# Recognizing a helical surface on a Pasteurellaceae TonB-dependent receptor

The surface that this 94-residue minibinder covers on its target, a TonB-dependent receptor from Pasteurellaceae, is mostly helical. Methionines and other nonpolar side chains lie among glutamines and serines, offering both hydrophobic packing and hydrogen bonds.

Target sequence: MQKNILAVLFATVASFASAADLSATCKQYFSDIDEYVKAVPAEQSSMMKQQLDASKQQISAMPADTQEQACKQGIESLKQMKTMMPK

Starting binder: SKKKKRKKKLQNITKFLKIIAAFFNKYDDPEVRKSFKNLLETFREILKRFDNDDDLEELLEKFTQKFDNLIQKHPETIPTVDLFKLLLKLIINQ

Modelled complex:
Amino acid sequence: MQKNILAVLFATVASFASAADLSATCKQYFSDIDEYVKAVPAEQSSMMKQQLDASKQQISAMPADTQEQACKQGIESLKQMKTMMPK
Amino acid sequence: SKKKKRKKKLQNITKFLKIIAAFFNKYDDPEVRKSFKNLLETFREILKRFDNDDDLEELLEKFTQKFDNLIQKHPETIPTVDLFKLLLKLIINQ
């Protein structure tokens, strides 16, 4: 039952998180993160994709100007984080 | 060895905190900067008290909860903070 509940929540989040609801800056932000995620072992990437889908859902509910500002900061933070593991 | 791998993870968590501290010192909104500064102080105190035998997953849960509290106060930080949560998971689960 617990594993089935987690699977349902994961699928539901993926269904509601759409790049079409994001501003161009946020689409770029998540595209940049996807490159990072591809380098992660498959076991960890599933949990990361679930978190990313939830993040997309939350951001897409914001006004476009808020999305632009928030994802501009996100892109800058990703630039800083790229100096860390994993490589 | 598990001890060597764990020590490396703790060193990477320390480096992670340095990087996000540098980022947040330049964050545009002063109320967000203040909230992040307080969060970072809390993270440093948690790390100082972290025992060598303590579970890193508990550390991840504590940091994640504090990050989520920040998001609730400043929802515009979601992209930045979710990225930091993601990278922390990578560090701990490597």

The binder's fourth helix makes most of the contacts, running from target Y29 and I59 past M81 toward Q44. Its first helix rests against target E76, S77 and M84. All structures and outcomes here are computed, and none is measured in an experiment. Each mutant is made from the running best binder, initially the starting design, and compared with it.

## The rim of the interface

The first substitution is I to V at position 91, in helix 4, where isoleucine grazes target M84. The modelled interface is essentially unchanged, and the mutant is set aside. Valine makes no lasting contact, suggesting that this touch contributes little.

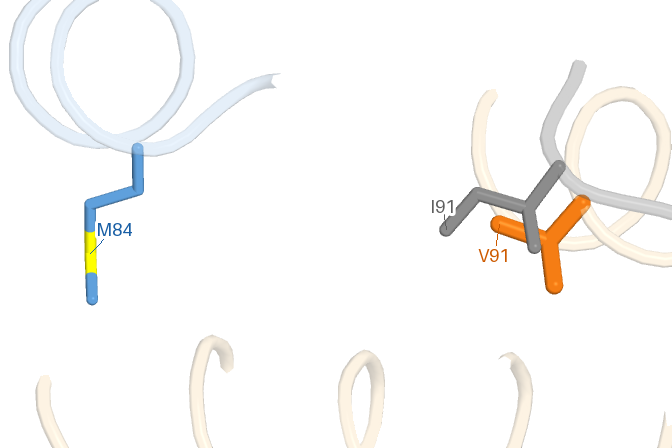
I to V at position 91 near target M84, with the old side chain gray, the new one orange and target residues blue. The close-ups each come from a single predicted structure, whose polar contacts are dashed; the discussion ignores those that don't recur across predictions.

The next mutant pairs N to E at position 38, in helix 2 and off the interface, with Q to N at position 94, where the terminal glutamine brushes target Q44, M85 and P86. Predicted binding holds level, and neither is kept. Binder N94 hydrogen-bonds to target Q44, perhaps too exposed to water to add much.

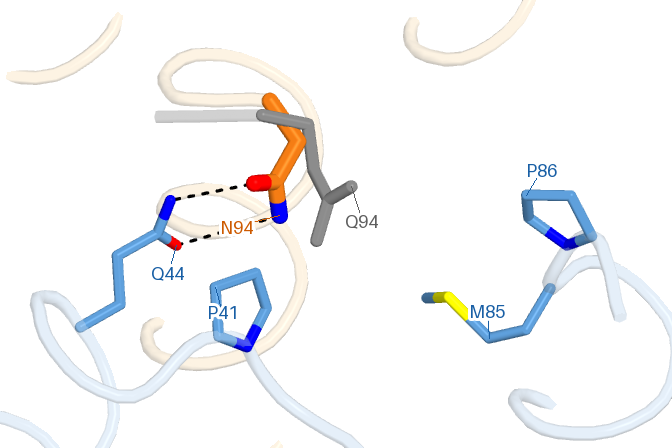
Q to N at position 94, with target Q44, M85 and P86.

Y to H at position 27 alters a loop residue lying against target Q73, while E to Y at position 76 alters a helix 4 residue skimming target M62, T66 and A70. The modelled interface is comparable, so the running best stands. Histidine hydrogen-bonds to target Q73 and tyrosine meets target Q69, apparently an even trade.

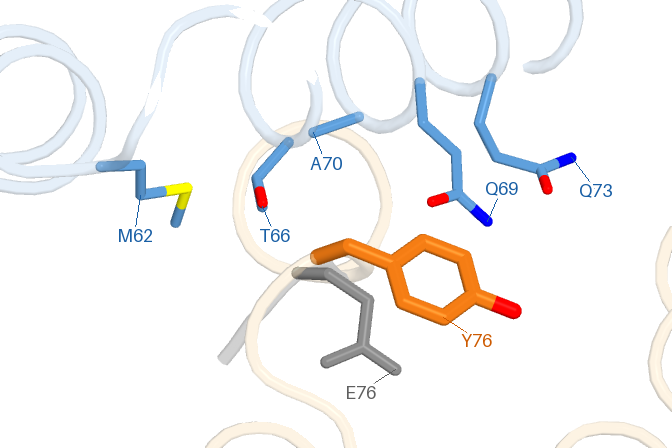
E to Y at position 76, with target M62, T66, Q69 and A70.

N to Y at position 93 replaces a helix 4 residue joined to target Q44 by a backbone hydrogen bond. Predicted binding is about the same, and asparagine stays. Tyrosine finds no stable partner, so the bond seems dispensable.

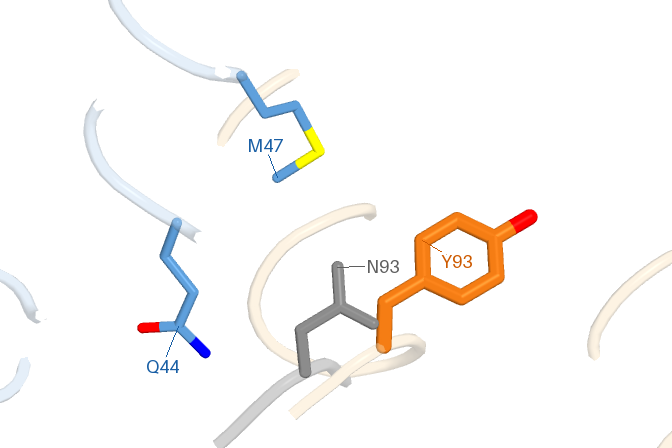
N to Y at position 93, with target Q44 and M47.

I to D at position 19, where helix 1 touches target M84, comes with N to P at position 93, the partner of target Q44. The modelled interface neither gains nor loses appreciably, and both are dropped. Aspartate still reaches target M84, while proline loses the hydrogen bond. Their peripheral locations may explain why a charge and a helix breaker are tolerated.

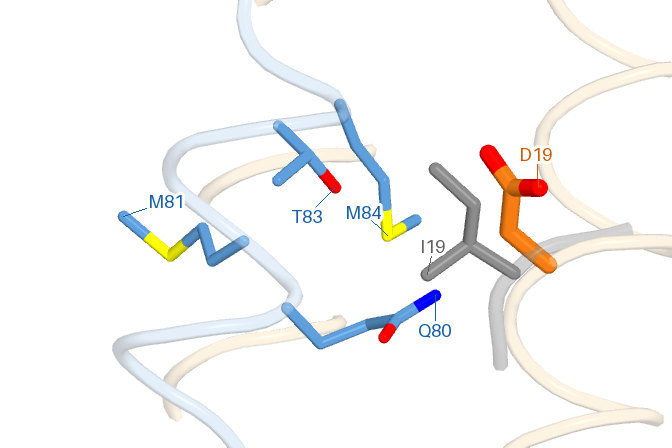
I to D at position 19, with target Q80, M81 and M84.

F to E at position 23 removes a helix 1 ring from target E76 and S77, and D to L at position 28 changes a loop residue grazing target Q73. This is a similar predicted binder and is not retained. Glutamate contacts target Q80 and hydrogen-bonds to the backbone of target S77, possibly compensating for the ring. Leucine makes no steady contact.

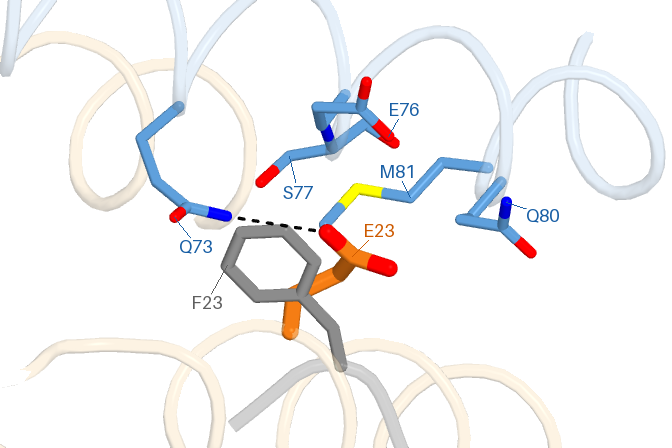
F to E at position 23, with target E76, S77 and Q80.

## Helix 4 and the flank formed by helix 1

P to N at position 79 is combined with L to R at position 86. The proline nestles among target Y29, I59, A70 and C71, with a backbone hydrogen bond to that tyrosine, and the leucine meets target M48, Q51 and L52. The mutant is a far poorer predicted binder and is discarded. No reliable bound arrangement emerges. Burying polar groups in largely nonpolar sites is probably costly, though the two effects cannot be separated.

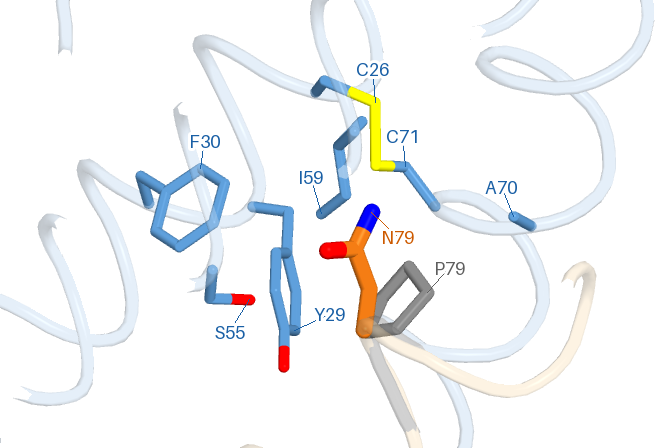
P to N at position 79, overlaid on the earlier design's pose, with target Y29, I59, A70 and C71.

K to W at position 15 replaces a helix 1 lysine resting on target M84. The modelled interface deteriorates, and lysine stays. Tryptophan covers target M84, M85 and P86 and hydrogen-bonds to the M84 backbone, but binder L87 loses target M81. Bulk at the edge may disturb more central packing.

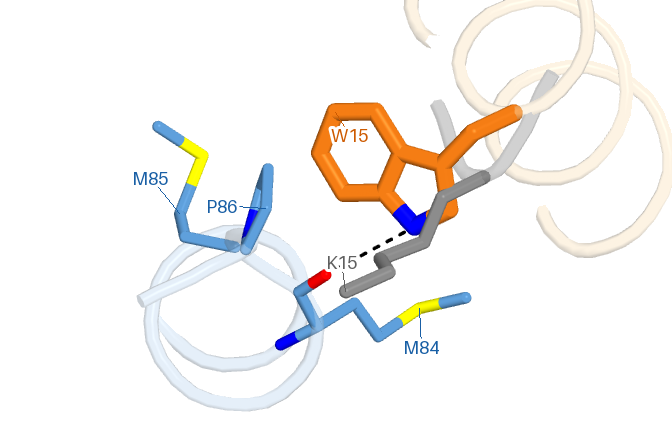
K to W at position 15, with target M84, M85 and P86.

K to H at position 15 changes the same neighbor of target M84. Predicted binding scarcely moves, leaving the running best in place. Histidine preserves the contact, and its smaller ring is presumably easier to accommodate than tryptophan's.

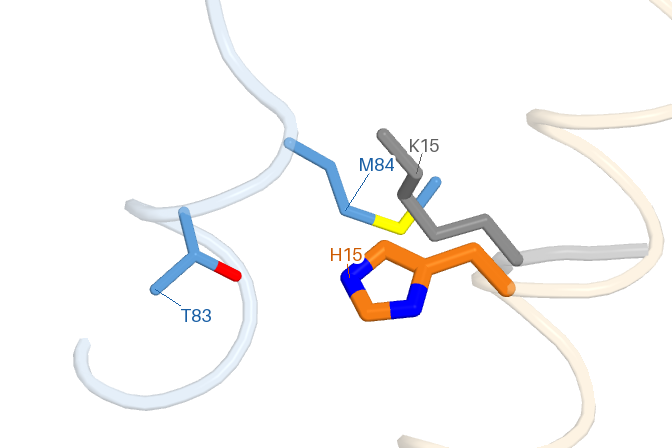
K to H at position 15, with target T83 and M84.

I to L at position 19, against target M84, accompanies D to E at position 82, where aspartate hydrogen-bonds to target S55 and shares a backbone bond with target Q51. The modelled interface improves greatly, making this the running best. Leucine adds contact with target Q80, while glutamate exchanges the serine bond for another to target Q51. Either leucine's different branching or glutamate's longer reach could be responsible.

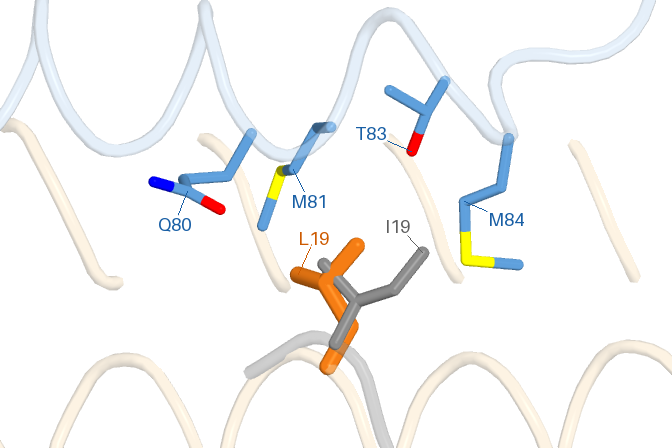
I to L at position 19, with target Q80, M81 and M84.

F to E at position 23, beside target E76 and S77, now joins P to K at position 79, in the pocket around target Y29 and I59. A far poorer predicted binder results and is rejected, with no dependable placement on the target. Since the glutamate is tolerated in an earlier mutant, suspicion falls on the long, charged lysine in a site suited to compact proline.

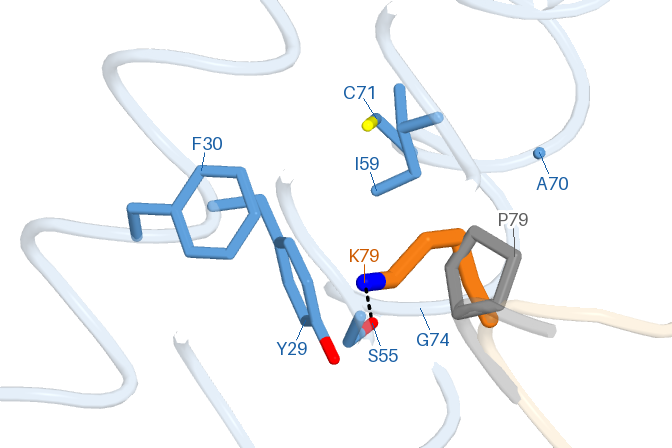
P to K at position 79, with target Y29, I59, A70 and C71.

E to Q at position 82 neutralizes the hydrogen-bonding partner of target Q51, and F to M at position 84 replaces a ring touching target S77. The modelled interface deteriorates, so neither carries forward. Glutamine lies against target S55 without the former bonds, and methionine shifts to target M81. Losing those bonds is a plausible cause, as is losing the ring.

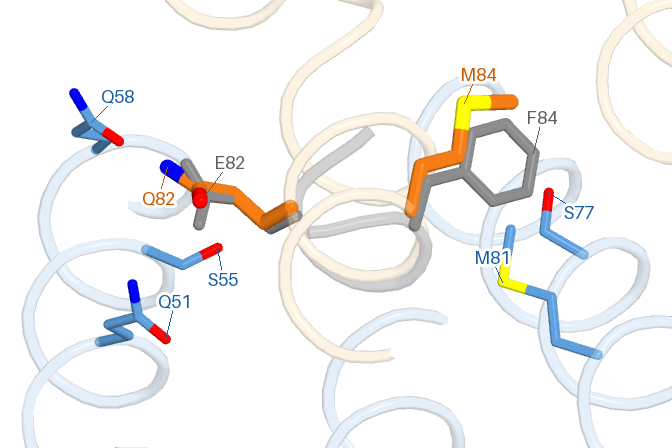
E to Q at position 82 and F to M at position 84, with target Q51, S55, S77 and M81.

## Along the target's C-terminal helix and tail

L to W at position 90 enlarges a helix 4 residue that touches target V40 in the running best. The mutant is a better predicted binder and becomes the running best. Tryptophan lies against target M85 and P86, whose nonpolar side chains probably suit its broad aromatic face.

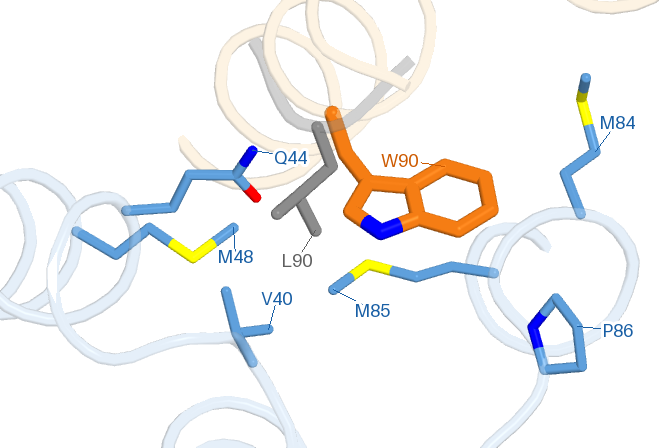
L to W at position 90, with target V40, M85 and P86.

K to Q at position 26 removes a helix 1 charge that has no persistent target partner. The modelled interface deteriorates sharply, and lysine is retained. Glutamine grazes target Q80 and binder L83 loses target Y29, but these modest shifts do not explain so large an effect.

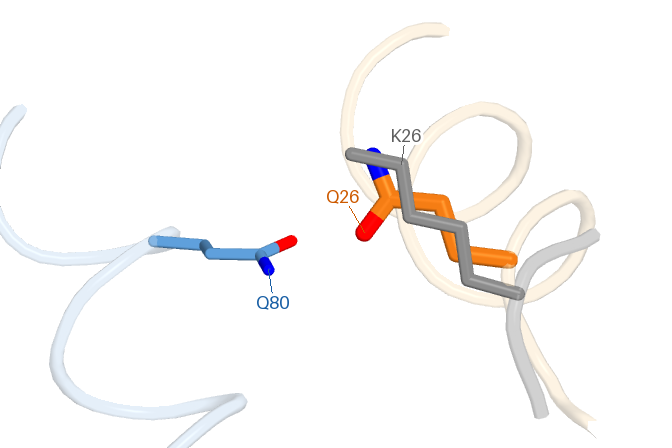
K to Q at position 26, with target Q80.

L to M at position 87 changes the helix 4 residue seated among target M81, M84 and M85. This poorer predicted binder is set aside. Methionine keeps target M81 and M85 but loses M84, and its flexible chain may fill the site less snugly than branched leucine.

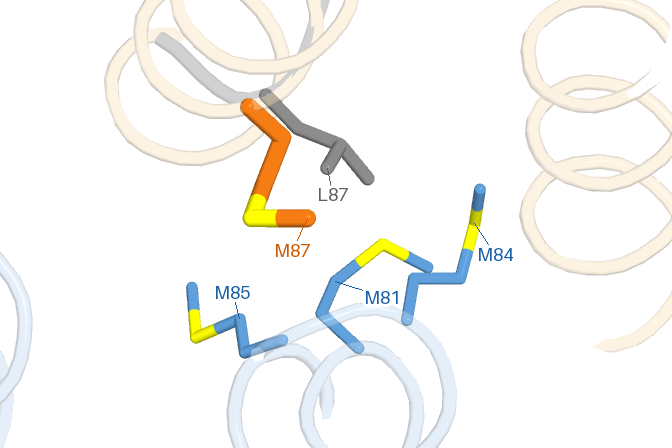
L to M at position 87, with target M81, M84 and M85.

L to M at position 87, in that same methionine cluster, is next paired with I to L at position 92, which has no steady target contact. The modelled interface deteriorates severely, and both are dropped. Target M84 again slips away from position 87, and binder W90 loses target P86. Binder L92 remains off the interface, so its apparent added cost is probably indirect.

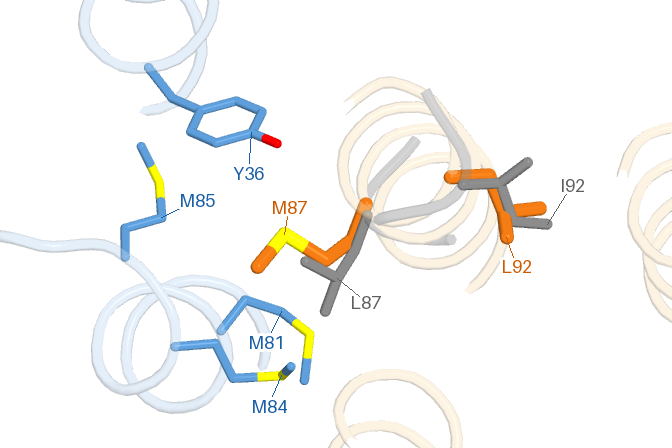
L to M at position 87 and I to L at position 92, with target Y36, M81, M84 and M85.

K to E at position 4, in helix 1, and T to E at position 64, in helix 3, alter residues outside the interface. Predicted binding is much as before, and the running best stands. Neither glutamate engages the target, which likely explains the indifference despite some rearranged packing elsewhere.

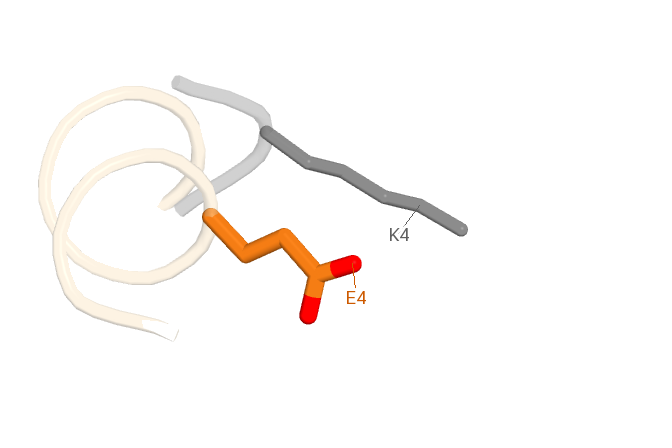
K to E at position 4, with no target residue near enough to draw.

T to V at position 80 comes with L to V at position 83. The threonine touches target S77 and hydrogen-bonds to the backbone of target Q73 and G74, while the leucine contacts target Y29, I33, L78 and M81. The modelled interface improves, and both enter the running best. Binder V80 rests on target Q73 and S77, binder V83 trades target I33 for S77, and binder L86 picks up target I33. Compact nonpolar side chains may let the helix settle more favorably, though neither substitution is tested alone.

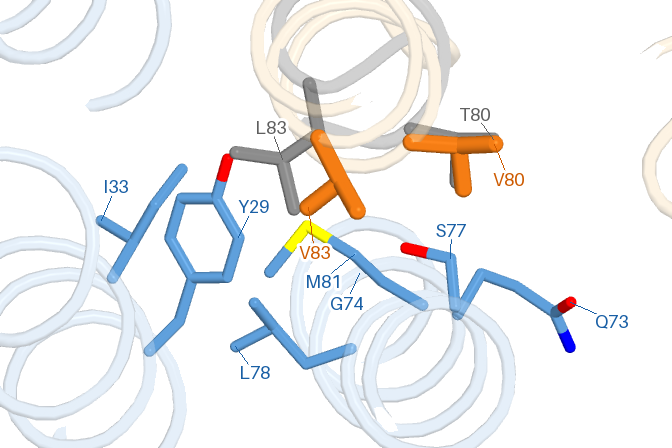
T to V at position 80 and L to V at position 83, with target Y29, Q73, S77, L78 and M81.

I to A at position 13, a helix 1 residue without a stable target contact, accompanies L to M at position 87, amid target M81, M84 and M85. The result is a poorer predicted binder, and it is not kept. Methionine retains the same partners and alanine gains none, so contacts do not explain the decline. Methionine's flexibility or altered packing within the binder could contribute.

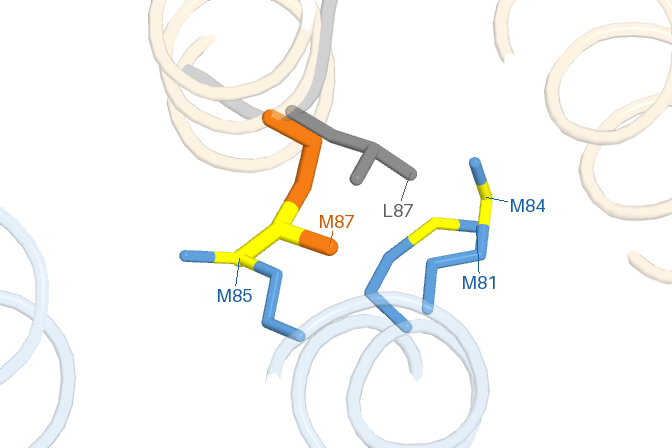
L to M at position 87, beside target M81, M84 and M85.

## The interface as a whole

The overall best carries L19, V80, E82, V83 and W90. It is a far better predicted binder than the starting design, and its interface is modelled with confidence.

Final binder: SKKKKRKKKLQNITKFLKLIAAFFNKYDDPEVRKSFKNLLETFREILKRFDNDDDLEELLEKFTQKFDNLIQKHPETIPVVEVFKLLLKWIINQ

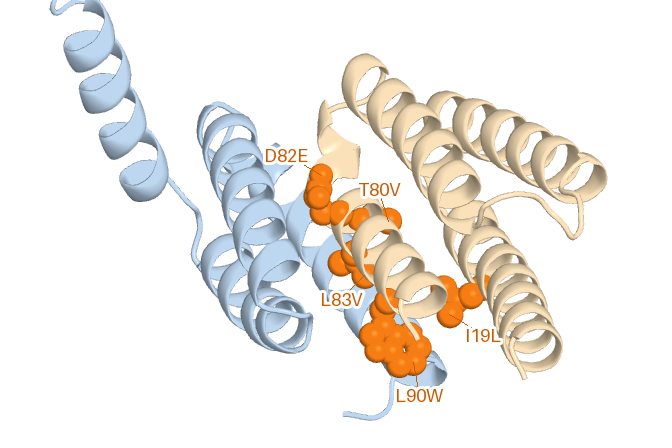
The final complex, with the target pale blue, the binder pale orange and side chains that differ from the start as orange spheres.

The predictions favor a largely nonpolar face on helix 4. Binder P79 fills the pocket at target Y29, the compact pair V80 and V83 lies against target S77, and binder L86 meets target I33, Y36, M48 and M81. Leucine at position 87 suits the target's methionine cluster, and a large aromatic at position 90 covers target M85 and P86. Glutamate at position 82, bonded to target Q51, is favored in combination with leucine at position 19, against target Q80 and M84.

The predictions disfavor the mutants with polar or charged residues at position 79, including the one with arginine at 86. They also argue against methionine at 87, tryptophan at 15, glutamine at 26, and glutamine at 82 paired with methionine at 84. New hydrogen bonds around the rim bring no evident predicted gain.